# Mutating a minibinder against a DUF4240 domain-containing protein

The target was a DUF4240 domain-containing protein from Streptomycetaceae.

Target sequence: MTWERFWQLIEVLGGEARMETCQGFEEGCARLTEILVREPVGQIIGFGERLAEALYRLDQAAFGTLPVLGMQLSNGSPFPQSDDGFLYSRAAVVAAGRRAYEGVFGHPERFAPFTARHCEELLYVHEEAFERVTGAEWDRLTRYDYESCSNKDGWPELRS

Starting binder sequence: FNLELSPEEALKALRENFESVENIREEDGKLSATARKPDRTLEIDFFFDREGNLYDYRLRQRR

Predicted complex (target, then binder):
Amino acid sequence: MTWERFWQLIEVLGGEARMETCQGFEEGCARLTEILVREPVGQIIGFGERLAEALYRLDQAAFGTLPVLGMQLSNGSPFPQSDDGFLYSRAAVVAAGRRAYEGVFGHPERFAPFTARHCEELLYVHEEAFERVTGAEWDRLTRYDYESCSNKDGWPELRS
Amino acid sequence: FNLELSPEEALKALRENFESVENIREEDGKLSATARKPDRTLEIDFFFDREGNLYDYRLRQRR
């Protein structure tokens, strides 16, 4: 799957306007799933690989150490992103589309609005499509591990 | 991720960040609430371990 096709498929989600509510985003993910089930299996797998790569590139301290926008602890300290929260916020940046995605690199202030937006459902779209087309569970390992802090270049203080 | 934050402290933080906190439920280490301010309604689930520390949370924006 090309990056161009990946981003065209992401546009089906409807961009940032569709992320304003969890229901709007879930509907977008359902539309994308219906498109993917009509694709060759190799394209479904390729979508999963592109998504994993995109999430892996966002896995860096510059984004993951940002606080959750609009939330503070009672002592006034910033509310930290959890590991899964950071993953779901990275999914929100991808779901916002290519321009938003490319725009955050070198500009962590542009990631900050996404720290309060969790788009977990995007992680499962190609898995659901794969299972519907093949009848088998998605048990594949992607080339890139996108769990939070897996990208060692993005977390230099965690390298040992 | 692990934050020393009790359910009571989490609710206090929500009430300080939002104008109202409603539909509060606590069950099996999960604290759920609906937090509102003029431009935002947020459904929040907090997940606590057996020691009472926050280990995860989920945010769902309603409006």
């Amino acid at each position: 799957m090309t990056w161009e096709r990946f981003w065209q498929l992401i546009e089906v989600l409807g961009g940032e306007a569709r992320m304003e509510t969890c229901q709007g985003f879930e509907e977008g993910c359902a539309r994308l799933t219906e498109i993917l089930v009509r694709e060759p299996v190799g394209q479904i797998i390729g979508f999963g690989e592109r998504l994993a790569e995109a999430l892996y590139r966002l896995d860096q301290a510059a984004f993951g150490t940002l606080p959750v926008l609009g939330m503070q602890l009672s002592n006034g300290s910033p509310f930290p992103q959890s590991d899964d929260g950071f993953l779901y916020s990275r999914a929100a940046v991808v779901a916002a589309g290519r321009r938003a995605y490319e725009g955050v690199f070198g500009h962590p202030e542009r990631f900050a609005p996404f720290t309060a937006r969790h788009c977990e459902e995007l992680l499962y779209v190609h898995e659901e499509a794969f299972e519907r087309v093949t009848g088998a569970e998605w048990d594949r390992l992607t080339r890139y591990d996108y769990e939070s802090c897996s990208n060692k270049d993005g977390w230099p203080e965690l390298r040992s | 991720f692990n934050l020393e934050l009790s359910p009571e402290e989490a609710l206090k933080a929500l009430r300080e960040n939002f104008e109202s906190v409603e539909n509060i439920r606590e069950e099996d280490g999960k604290l759920s609430a609906t937090a509102r301010k003029p431009d935002r309604t947020l459904e929040i689930d907090f997940f606590f371990d057996r020691e009472g520390n926050l280990y995860d949370y989920r945010l769902r924006q309603r409006r």

Nothing was measured at the bench: every structure and every effect on binding described here was computed.

Design 1. F1M and Y57A were made in the starting binder, the first reference. Its N-terminal F1 had rested on target P80, Q81 and S82, while Y57, on strand 5, had packed against target V68, F79, Q81, S82 and H118 and hydrogen-bonded to the backbone of P80 and S82. The pair was predicted to make a looser binder and was dropped. No reliable placement on the target emerged, but removing so well-surrounded a ring at position 57 plausibly left a gap.

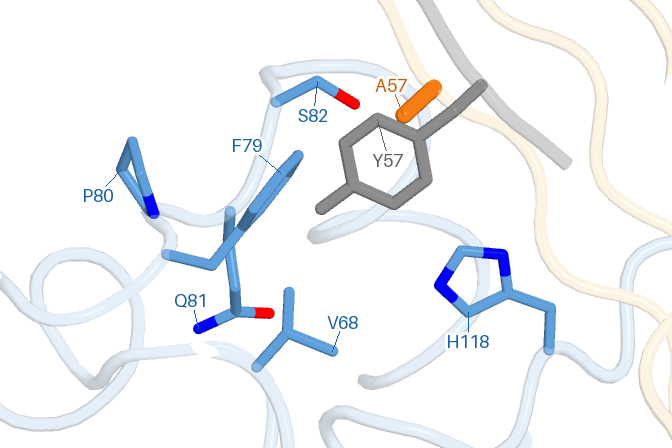
Y57A beside target V68, F79, P80, Q81, S82 and H118, with the old side chain gray, the new one orange and target residues blue. Here and below, any dashes link polar atoms that lie close in one sampled model; the text follows the consensus of the predictions, so the two can differ.

Design 2. A13M changed a helix 1 alanine that had touched target L73, and Y57F removed the hydroxyl from the tyrosine bonded to the target backbone. The variant showed improved predicted binding and became the reference. M13 reached across target M71, Q72, L73 and F79, while F57 kept the ring's packing without the hydrogen bonds. The longer methionine probably buried more nonpolar surface, though either mutation could have supplied the gain.

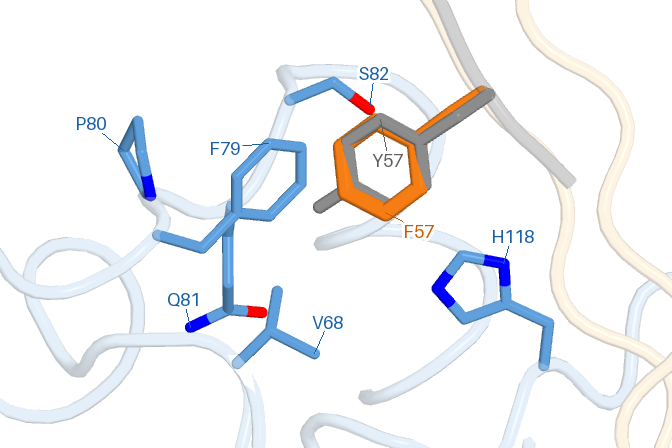
Y57F among target V68, F79, P80, Q81, S82 and H118.

Design 3. Y55T and R58D both lay on strand 5. Y55 had only grazed target S82, whereas R58 had packed against and hydrogen-bonded to target Y88 and formed a salt bridge with E120. Together they yielded a looser binder in the model and were discarded. T55 had no lasting contact, and D58 hydrogen-bonded to target H118 but sat near E120. Turning a charge attraction into a repulsion was the likely cost.

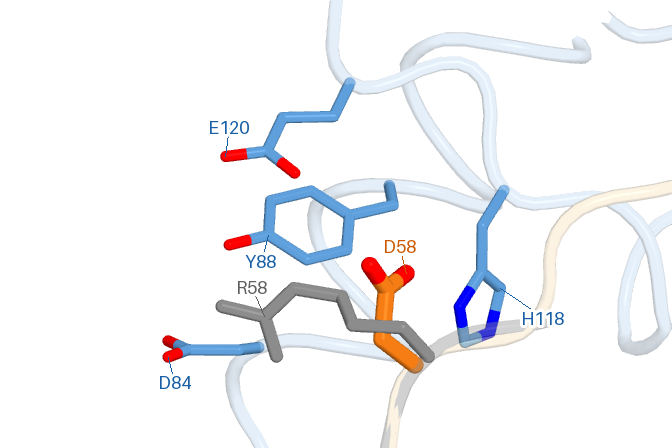
R58D with target D84, Y88, H118 and E120.

Design 4. L5I altered a loop residue that had brushed target L73 and F79, and R40I a strand 4 residue at the edge of target L69 and A116. With both, the complex was expected to be less stable, so the reference stood. I5 still skimmed target L73, I40 made no consistent contact, and binder M13 left target M71. These small shifts did not clearly explain the result.

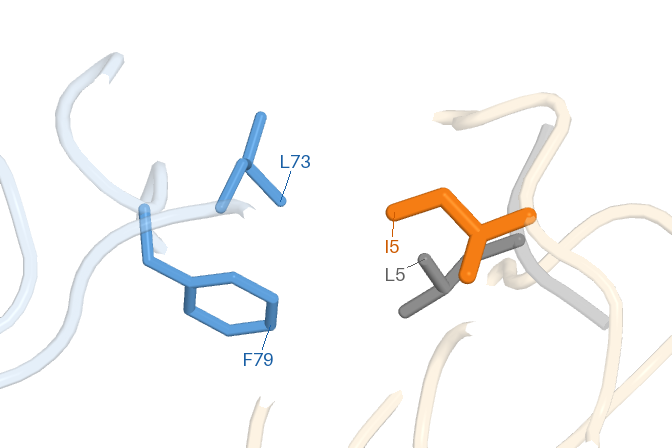
L5I near target L73 and F79.

Design 5. M13I replaced the methionine spanning target M71, Q72, L73 and F79, and R58N the arginine that had engaged target Y88 and E120. The variant showed reduced computed binding and was set aside. I13 reached only target L73 and F79, N58 hydrogen-bonded to E120, and binder L54 lost target F79. Shorter reach at both positions and the missing positive charge could each have contributed.

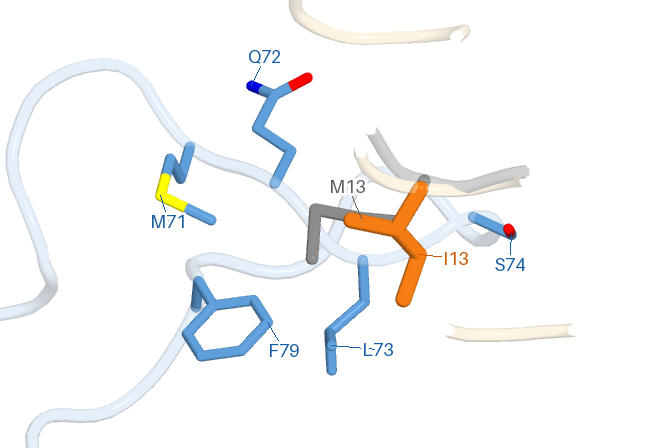
M13I with target M71, Q72, L73, S74 and F79.

Design 6. N17S shortened a helix 1 residue that had touched target M71 and hydrogen-bonded to the Q72 backbone, while F57Y restored the hydroxyl on the ring beside target V68 and F79. The pair was predicted to loosen binding and was not kept. Y57 retained its packing and bonded to the target S82 backbone, but S17 hardly reached target G70, M71 and Q72. Serine was probably too short to stand in for asparagine.

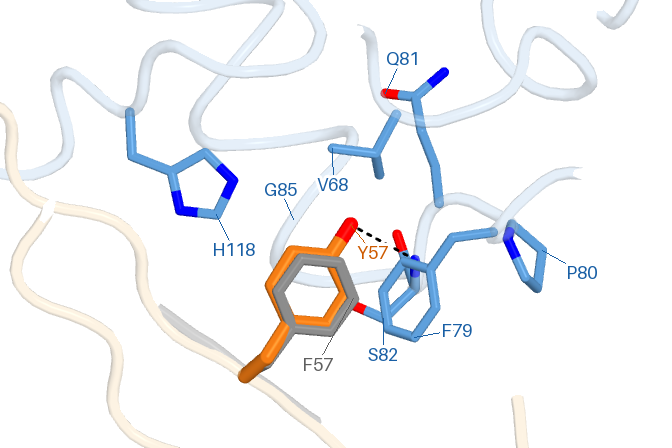
F57Y among target V68, F79, P80, Q81, S82 and H118.

Design 7. F1Y added a hydroxyl to the ring lying on target P80, Q81 and S82, and R40W replaced the arginine bordering target L69 and A116. Applied to the reference, they yielded a looser modelled binder and were dropped. Y1 hydrogen-bonded to the target P80 backbone but lacked F1's backbone bond to D83, and W40 settled against target A116. With contacts both gained and lost, the cause remained unclear.

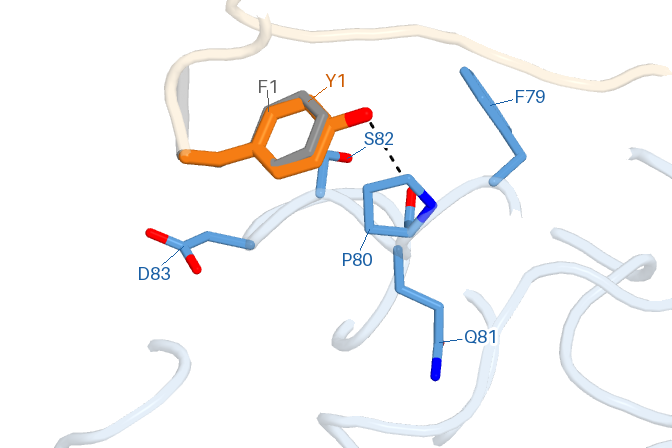
F1Y beside target F79, P80, Q81, S82 and D83.

Design 8. E16G removed a helix 1 side chain that had hydrogen-bonded to target S74. Q61H changed a strand 5 residue bonded to the backbone of target E20 and C22. The complex was expected to be about as stable as before, and the reference stayed. G16 lost target S74, which binder K12 now touched. H61 traded target E20 for the A116 backbone and kept the main-chain bond to C22, suggesting that these side chains were replaceable.

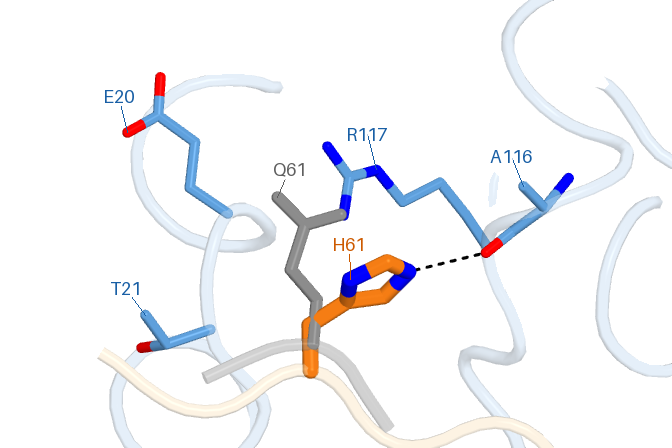
Q61H with target E20, T21, A116 and R117.

Design 9. L59P and R60Y changed neighbors on strand 5. L59 had packed against target A116 and H118, with a backbone hydrogen bond to H118, and R60 had touched target C22 and formed salt bridges with E26 and E121. The variant showed greatly reduced predicted binding and was discarded. Its bound arrangement was too uncertain to interpret. Proline lacks a backbone NH and may have distorted the strand, while tyrosine gave up a charge suited to the target's glutamates.

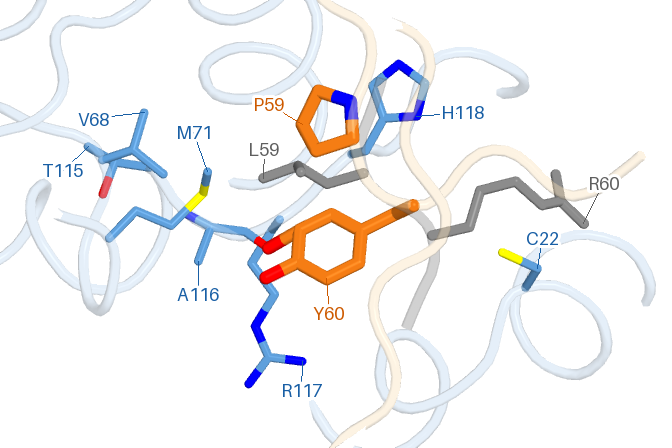
L59P and R60Y with target C22, V68, M71, A116 and H118.

Design 10. N17Y replaced the asparagine that had met target M71 and Q72, and N53R changed a strand 5 residue with no regular target partner. The pair was predicted to make a far looser binder and was dropped. The model could not settle on a complex. A bulky ring may have crowded the target loop around Q72, although R53 could not be excluded as the cause.

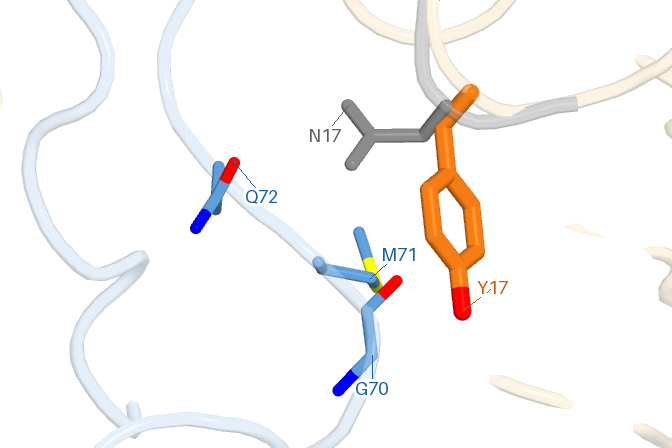
N17Y beside target G70, M71 and Q72.

Design 11. E16L made the residue bonded to target S74 nonpolar, and L59E put an acid where leucine had lain against target A116 and H118. They yielded a much looser computed binder and were not kept. No dependable structure showed the new contacts. Since glycine had been tolerated at position 16, the likelier problem was burying a charge at position 59.

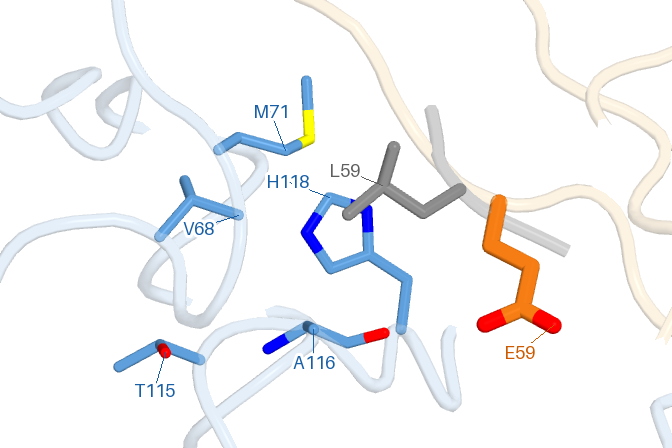
L59E, laid onto the reference's pose, with target V68, M71, T115, A116 and H118.

Design 12. F1M and N2H changed the N-terminal loop, where F1 had covered target P80, Q81 and S82 and N2 had made no lasting contact. With both, the complex was expected to be more stable, and this design became the reference. M1 touched target P80 and S82, H2 stayed free, and binder L3 gained target L73 while M13 lost M71. A flexible methionine may have let the loop settle better, but the contacts offered no clear explanation. The result also pointed to Y57A as the liability in design 1.

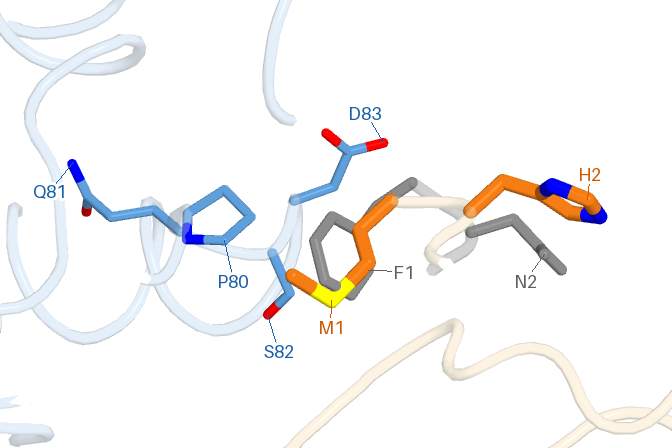
F1M and N2H near target P80, Q81, S82 and D83.

Design 13. M13L replaced the methionine on target Q72, L73 and F79, and F57W enlarged the ring held by target V68, F79, Q81, S82 and H118. The pair was predicted to make a far looser binder, so the reference stood. L13 lost target Q72, and W57 gained hydrogen bonds to P80 and S82 but left V68 and H118. Tryptophan was probably too large to sit as phenylalanine had, and binder M1, L3 and L54 also lost packing.

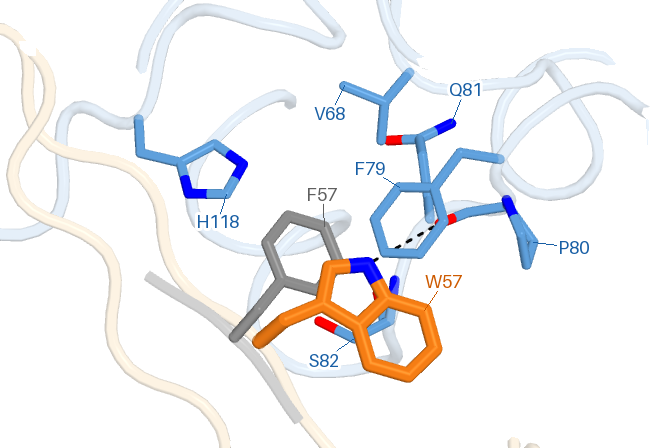
F57W among target V68, F79, P80, Q81, S82 and H118.

Design 14. N17Q lengthened the amide that had met target M71 and Q72, and L54F enlarged a strand 5 leucine resting on target F79. The variant showed reduced modelled binding and was set aside. Q17 kept the bond to the target Q72 backbone but left M71, and F54 still touched F79. Farther along, binder R58 lost target D84 and Y88, suggesting that the added bulk had shifted the interface.

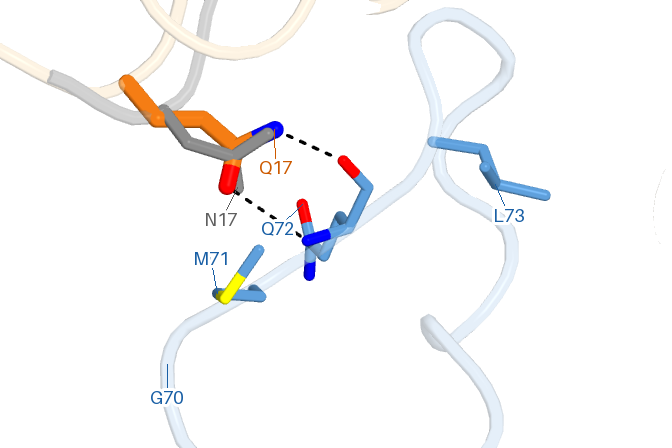
N17Q with target G70, M71, Q72 and L73.

Design 15. E16H replaced the glutamate bonded to target S74, and R62H a C-terminal loop residue that had skimmed target T21 and C22. They yielded a binder predicted to be roughly equivalent to the reference, which was retained. H16 touched target S74 without the hydrogen bond, and H62 leaned on target C22. Once again, the bond to S74 seemed dispensable.

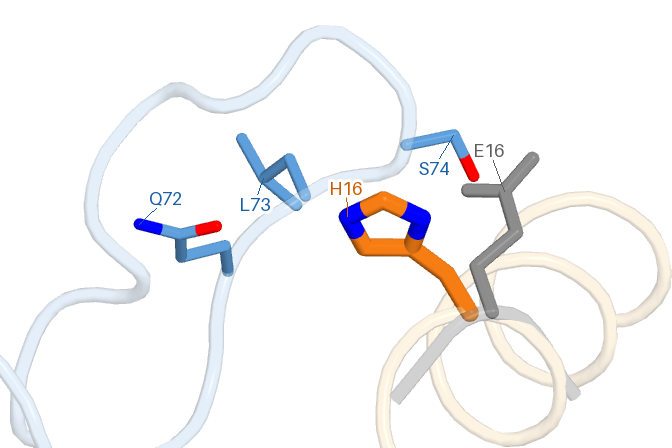
E16H beside target Q72, L73 and S74.

Design 16. L5M changed the loop leucine that had brushed target L73 and F79, and L42Y a strand 4 leucine with no persistent target contact. With both, the complex was expected to be more stable, and the design became the reference. M5 and Y42 only grazed target L73 and A116, respectively. However, binder K37 now hydrogen-bonded to the target G70 backbone and binder F46 met target F79, so the benefit may have been indirect.

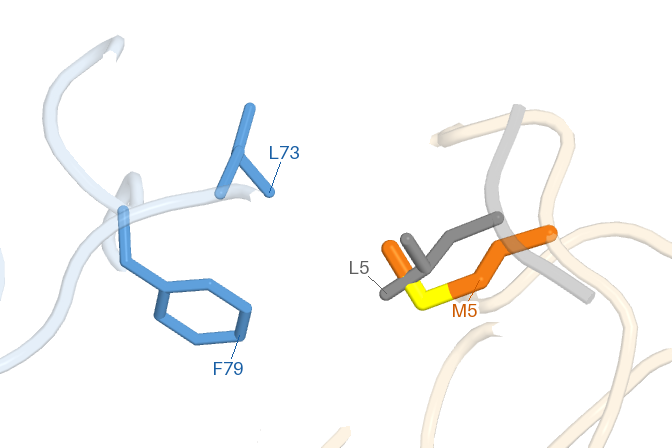
L5M near target L73 and F79.

Design 17. K12R changed a helix 1 lysine that had no firm contact in the reference, and L59M replaced the leucine on target A116 and H118. The pair was predicted to make a looser binder and was dropped. R12 remained unengaged. M59 kept its backbone bond to target H118 but shifted its packing from H118 to M71, and binder R60 lost target C22. Leucine's branched shape probably fitted this patch better.

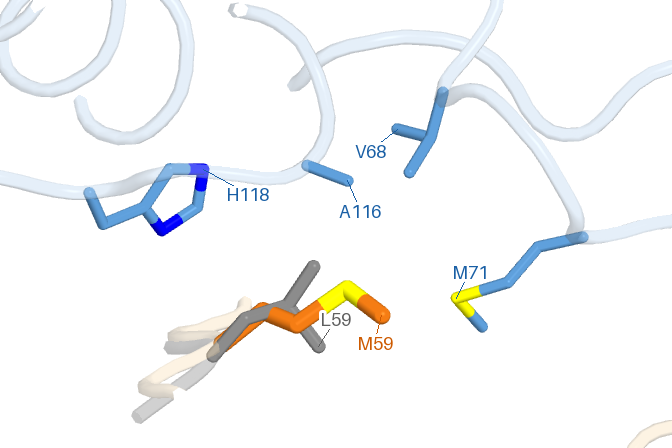
L59M with target V68, M71, A116 and H118.

Design 18. M1F and M13A restored starting residues where M1 had touched target F79, P80 and S82, and M13 target Q72, L73 and F79. The variant showed sharply reduced predicted binding and was discarded. F1 recovered its original contacts, but A13 scarcely reached target Q72 and S74. Neither packed against target F79, and binder F46 and L54 lost it too, suggesting that a nonpolar cluster had come apart.

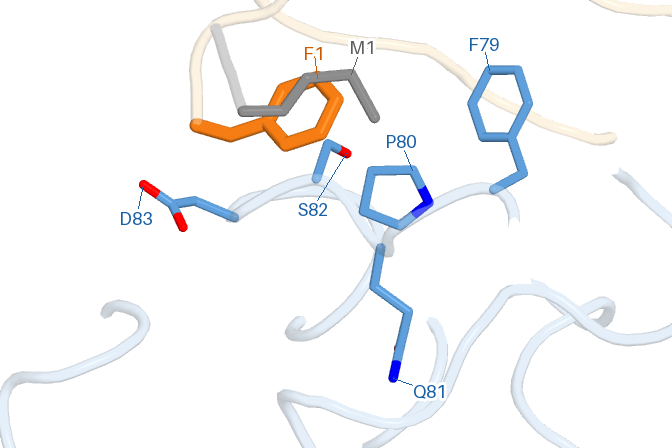
M1F beside target F79, P80, Q81, S82 and D83.

The best binder overall was design 16, which carried F1M, N2H, L5M, A13M, L42Y and Y57F. It was predicted to bind far better than the starting binder, and its interface was modelled with confidence.

Final binder sequence: MHLEMSPEEALKMLRENFESVENIREEDGKLSATARKPDRTYEIDFFFDREGNLYDFRLRQRR

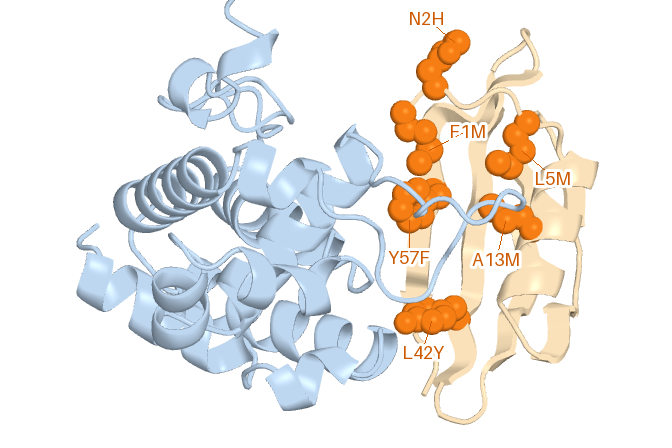
The whole final complex, with the target pale blue, the binder pale orange and side chains that differ from the start as orange spheres.

The predictions favored a binder that surrounded target F79 with nonpolar side chains: flexible methionines at positions 1 and 13, together with F46, L54 and F57. Position 57 seemed best served by a plain phenyl ring that also reached target V68 and H118. Further along strand 5, they favored arginines at 58 and 60 facing target E120 and E121, and leucine at 59 against target A116 and H118, with backbone hydrogen bonds from binder positions 59 and 61. On helix 1, asparagine at 17 appeared to suit target M71 and Q72, while binder positions 16, 61 and 62 tolerated some change.

Because mutations came in pairs, these preferences remained inferences. Within that limit, the predictions argued against alanine or branched side chains at binder position 13, a smaller or larger residue at 17, alanine or tryptophan at 57, loss of positive charge at 58 or 60, and especially proline or an acid at 59.